The target is the DNA mismatch repair protein MutT from Hyphomicrobiales.

Target sequence: MKIRLFHWAHLARRPLTLGVRALAFDPTGRVFLVRHTYLPGWHLAGGGVDAGETTETAVARELMEEGGVSLDARPALVSVHFNRAASQRDHVLVYLCRDVRQAAPKAPDLEIADSGFFALDALPTGTTPATLRRIAEHRGDAPVDPHW

Starting minibinder sequence: PTPAQIERRRRELDEQHAALARRSARTLEIFDALIRRLAAEREALGGRATPEQAAALDAAMIAAPEGKRRVVRKVGDLFRLIGRQKRELRKLQ

Backbone model:
Amino acid sequence: MKIRLFHWAHLARRPLTLGVRALAFDPTGRVFLVRHTYLPGWHLAGGGVDAGETTETAVARELMEEGGVSLDARPALVSVHFNRAASQRDHVLVYLCRDVRQAAPKAPDLEIADSGFFALDALPTGTTPATLRRIAEHRGDAPVDPHW
Amino acid sequence: PTPAQIERRRRELDEQHAALARRSARTLEIFDALIRRLAAEREALGGRATPEQAAALDAAMIAAPEGKRRVVRKVGDLFRLIGRQKRELRKLQ
Repeated sequence: MKIRLFHWAHLARRPLTLGVRALAFDPTGRVFLVRHTYLPGWHLAGGGVDAGETTETAVARELMEEGGVSLDARPALVSVHFNRAASQRDHVLVYLCRDVRQAAPKAPDLEIADSGFFALDALPTGTTPATLRRIAEHRGDAPVDPHW
Repeated sequence: PTPAQIERRRRELDEQHAALARRSARTLEIFDALIRRLAAEREALGGRATPEQAAALDAAMIAAPEGKRRVVRKVGDLFRLIGRQKRELRKLQ
């Protein structure tokens, strides 16, 4: 009884959350980025991990939902970052997704204002600092930062 | 951090909260309008819809509320993140 009440109080106050982000590259080495209607800037595709799914399933689901982007190969977990902005228990897992496919460019919708594949030396204006850091780490231009 | 740094960060968080509130409210209002319009269009066509029209409208009538739910979930996570950051900042004061 005491353990169940304490458990419930703990869960209600500060749940641990996980997010996933995709470093998704087409066969030519361009990275997939999105711009949401409710946030400024270009971000890696991603989102929260839903109850009952693995983090690999979450990253694949987010790529399909946000970009109509599908994976043929299993995504590879390459880094985990503590999101200092949350300051609590929020961690972001970065998955490398190579040779992803998109049947057709995704038209803007009410959630995603713009999206596309960009060469790493021609990223769009307004790419977020966190996205730039992950790309620099991927290229070997910086050591992996344990913070988002 | 200095008191000045704390105050600057507090203003940044307030600005982020306000911007998120404005942009997300606009997005959700547009979703609601789309959902109403799809329902009205489906009703207006009724039995006159071709199988292709009916299938397209039925698919959109499923997809639009799902899109809205995704936005609500993601925006809610962002509001909770900003709220946690504000609480942590108050502990420094």

All structures and outcomes here are computed predictions about the interface, not measurements.

## Position 27

Does T to A at binder position 27 leave binding about equal? No, predicted binding is worse, and the start remains the working design. T27, in the first helix, hydrogen-bonds to target T37. The mutant cannot be placed reliably on the target, perhaps because alanine is too small to maintain contact.

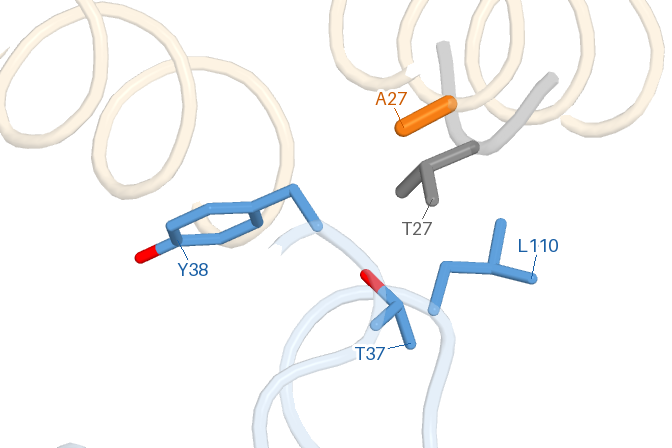
T to A at position 27 near target T37, Y38 and L110, with the old side chain gray, the new orange and target residues blue. Dashes in these pictures mark polar contacts in a single prediction; the text counts only contacts that most of the models share.

## Position 30

Is I to M at binder position 30 harmful or helpful? Very helpful, by prediction, and this mutant becomes the working design. Both side chains rest against target L110 from the first helix. Flexible, unbranched methionine may fit that hydrophobic loop residue more closely.

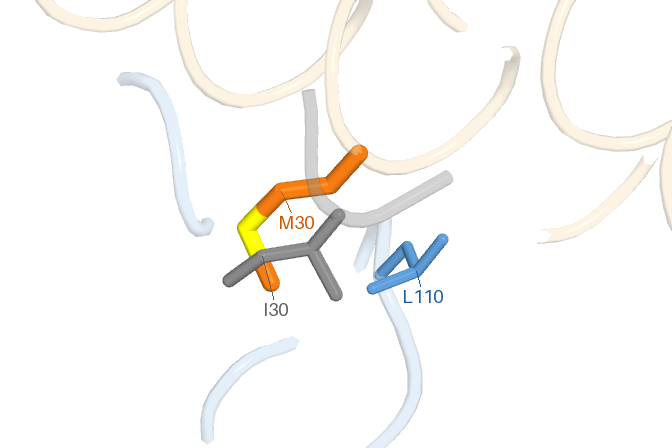
I to M at position 30, beside target L110.

## Position 66

Does binding survive E to H at binder position 66? Yes, it is predicted to improve, and the substitution is kept. This second-helix glutamate has no stable partner, while histidine grazes target E65. Removing a negative charge near that acid may outweigh two losses: binder R23's hydrogen bond to the target L39 backbone, and binder L81's packing against target D90.

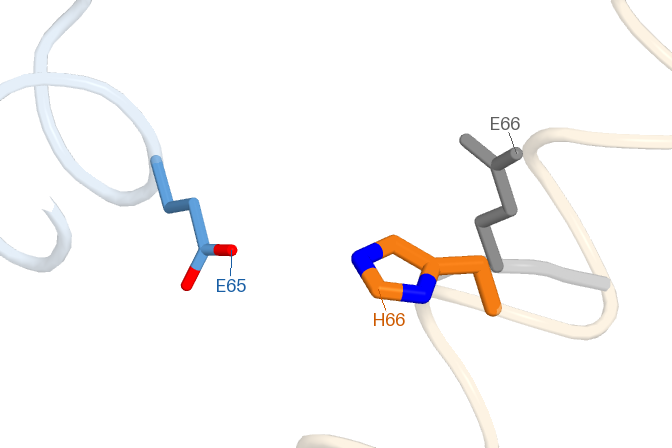
E to H at position 66, beside target E65.

## Position 88

Is E to V at binder position 88 likely to hurt? No, it is predicted to be neutral, and the working design stands. Glutamate lies against target A86 and valine finds no lasting contact, suggesting that this packing contributes little.

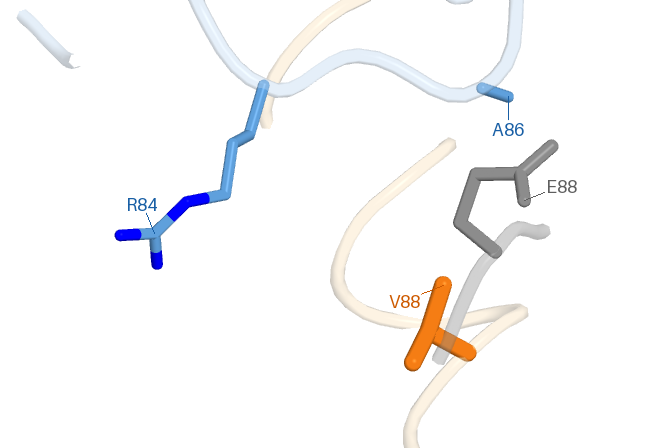
E to V at position 88, near target R84 and A86.

## Positions 81 and 84

With L to A at position 81 and R to H at position 84, does the binder hold about as well? It is predicted to bind better, and both substitutions carry forward. Binder L81 only brushes target N83 and D90, whereas alanine sits against target A86. Histidine gives up arginine's salt bridge to target D90, but hydrogen-bonds to the target R84 backbone and meets target A86 and S87.

Binder Q85 and E88 also gain hydrogen bonds, to the target's A85 backbone and Q88 respectively. Smaller side chains may let this loop settle closer, though neither substitution can be credited alone.

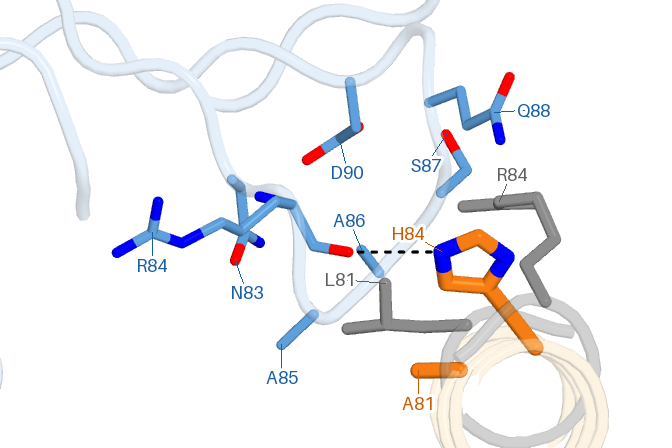
L to A at position 81 and R to H at position 84, with target N83 through Q88 and D90.

## Positions 30 and 81

Do M to F at position 30 and A to F at position 81 help or harm the binder? They harm predicted binding, and both are dropped. The partners remain target L110 and A86, so contacts alone do not explain the loss. Either ring may be too bulky.

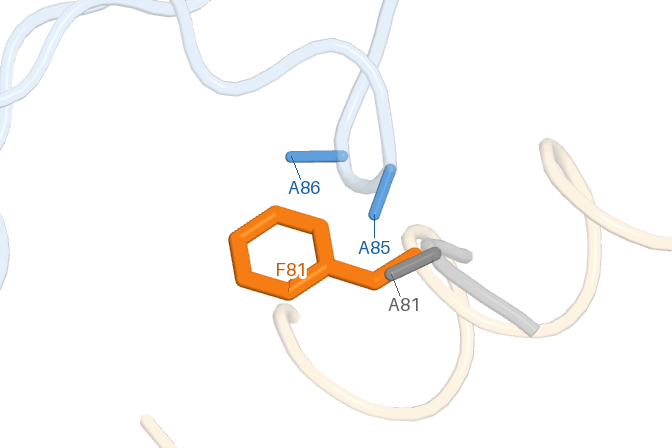
A to F at position 81, near target A85 and A86.

## Positions 23 and 31

Does binding stay intact with R to M at binder position 23 and F to Y at position 31? Yes, modelled binding is about level, and neither is adopted. Arginine hydrogen-bonds to the target T37 backbone and touches target Y38, but lies near the target's positive R35. Methionine instead lines target Y38, L39 and P40. Tyrosine keeps the contact with target L110 and adds a hydrogen bond to the target E111 backbone, while binder K74 gains contact with target Y38. Gains and losses may cancel.

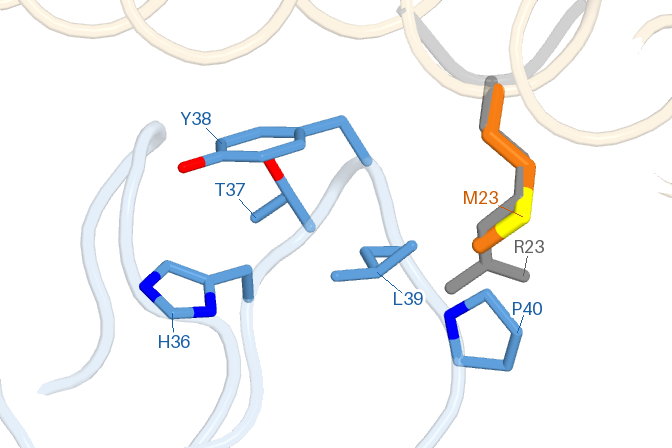
R to M at position 23, with target H36 through P40.

## Position 23

Is R to N at binder position 23 likely to do harm? No, the prediction is neutral, and arginine stays. Asparagine retains only the contact with target Y38. Relief from repulsion by target R35 may offset the lost backbone hydrogen bond.

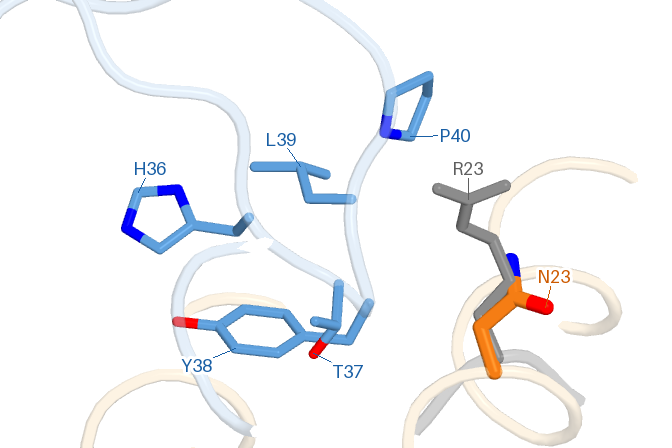
R to N at position 23, with target H36 through P40.

## Position 27 again

Does a binder with T to V at position 27 match the working design? Yes, predicted binding is about equal, and threonine stays. Similarly shaped valine replaces the hydrogen bond to target T37 with packing. Given alanine's result, filling this space seems more important than the bond.

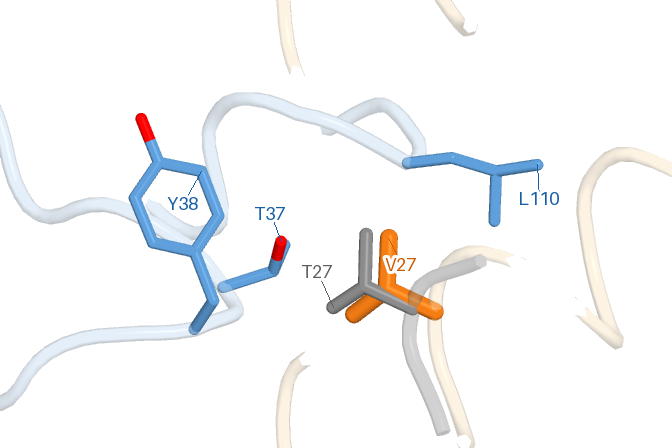
T to V at position 27, near target T37, Y38 and L110.

## Position 70

Is R to N at binder position 70 helpful or harmful? Harmful to predicted binding, so arginine is retained. Although near the target's positive R61, it forms salt bridges with target E62, E65, E66 and E111. Asparagine offers only a hydrogen bond to target E65, and binder K74 loses its bond to the target G46 backbone. This acidic patch apparently prefers a long, positive side chain.

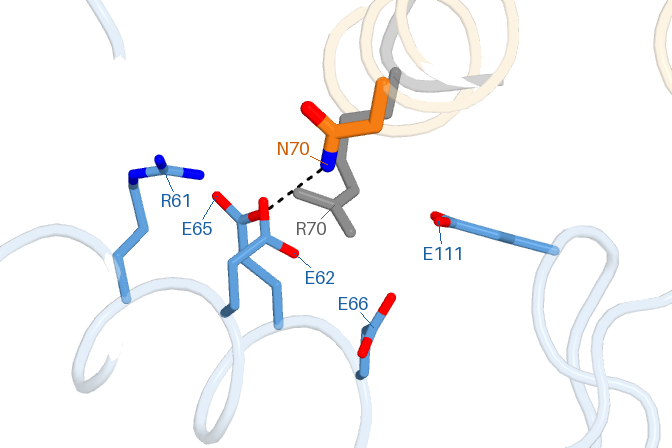
R to N at position 70, with target R61, E62, E65, E66 and E111.

## Position 88 again

Can binding withstand E to R at binder position 88? Yes, it is predicted to hold steady, and the working design is unchanged. A hydrogen bond to target Q88 gives way to packing against the like-charged target R84. As with valine, the position appears tolerant.

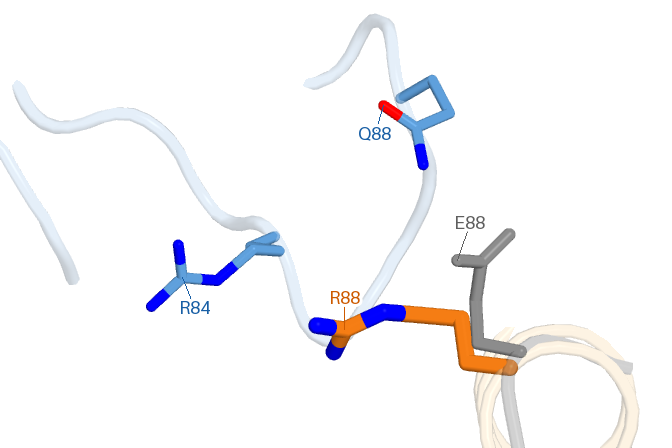
E to R at position 88, near target R84 and Q88.

## Position 5

Should we expect Q to E at binder position 5 to hurt? No, computed binding is about the same, and glutamine stays. Neither residue, early in the first helix, makes consistent contact with the target.

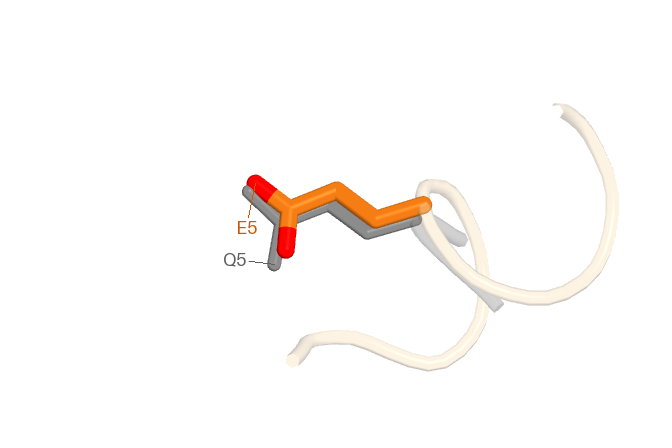
Q to E at position 5, with no target residue close enough to draw.

## Positions 27 and 70

Do T to K at position 27 and R to N at position 70 give a comparable binder? No, predicted binding is far worse, and neither is kept. The original residues engage target T37 and the acidic patch, but the mutant has no dependable bound arrangement. Since asparagine alone costs less, lysine probably adds to the damage, perhaps through its length or charge.

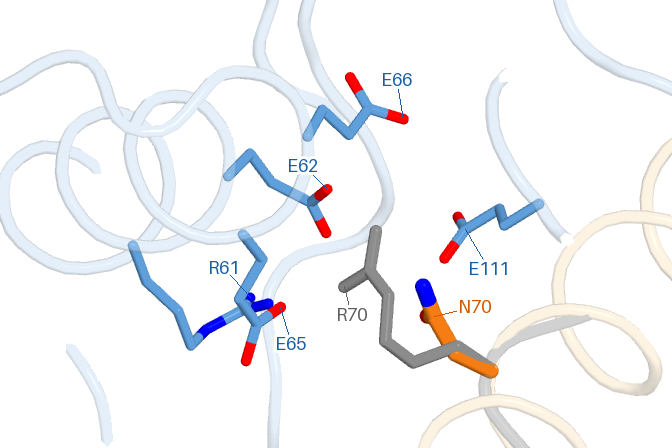
R to N at position 70, overlaid on the working design's pose, with target R61, E62, E65, E66 and E111.

## Position 23 again

Does R to Y at binder position 23 help or harm the complex? It is predicted to harm it greatly, and is discarded. Tyrosine touches target Y38 but loses arginine's bond to the target T37 backbone. So does the tolerated asparagine, leaving the drop unexplained by contacts. The rigid ring may fit poorly.

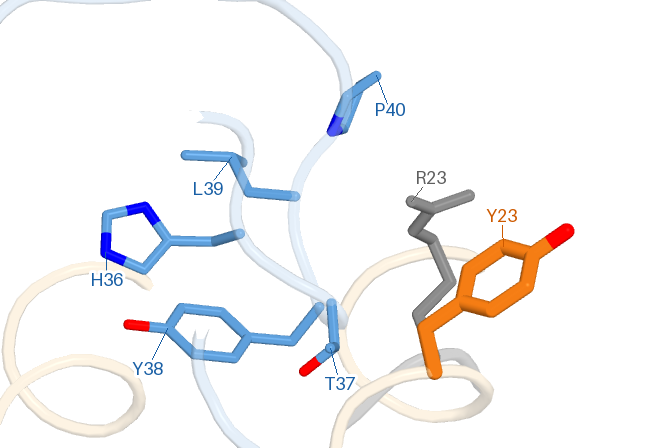
R to Y at position 23, with target H36 through P40.

## Position 74

Does binding come through K to A at binder position 74 intact? No, it is predicted to weaken sharply, so lysine stays. From the second helix, lysine hydrogen-bonds to the target G46 backbone and forms salt bridges with target E62, E66 and E111. Alanine's side chain can do neither, and the mutant's placement becomes uncertain, suggesting a lost anchor.

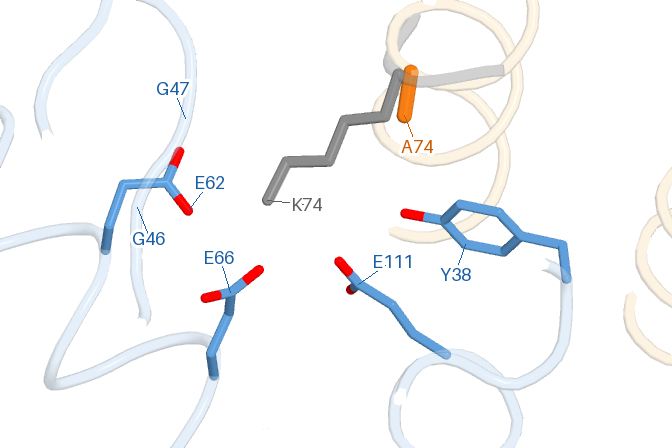
K to A at position 74, overlaid on the working design's pose, with target Y38, G46, G47, E62, E66 and E111.

## What the predictions favor

The best design, predicted to bind far better than the start, combines I to M at position 30, E to H at position 66, L to A at position 81 and R to H at position 84.

Final sequence: PTPAQIERRRRELDEQHAALARRSARTLEMFDALIRRLAAEREALGGRATPEQAAALDAAMIAAPHGKRRVVRKVGDLFRAIGHQKRELRKLQ

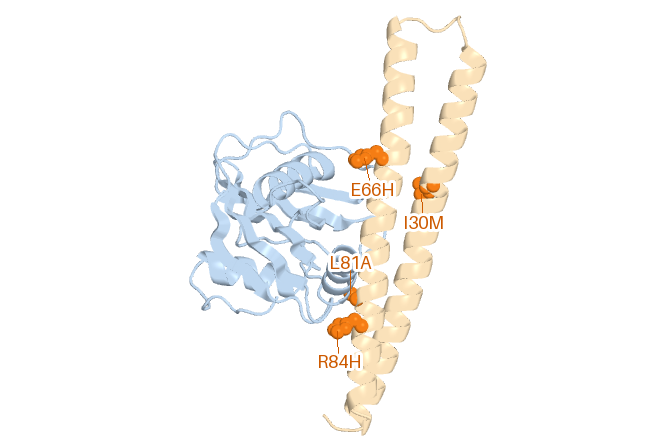
The final complex, with the target pale blue, the binder pale orange and side chains that differ from the start as orange spheres.

The predictions favor long, positive side chains at binder positions 70 and 74, facing the target's glutamates, and histidine over an acid at 66. Hydrophobic contacts accompany them: binder M30, F31 and L34 meet target L110, while binder V71, V75 and L78 gather around target Y38. Binder position 27 suits compact, branched threonine or valine, and binder A81 and H84 together suit the target loop around A86.

Binder positions 5 and 88 tolerate the substitutions tried. The changes to avoid in the binder are loss of charge at 70 or 74, alanine and probably lysine at 27, tyrosine at 23, and paired phenylalanines at 30 and 81.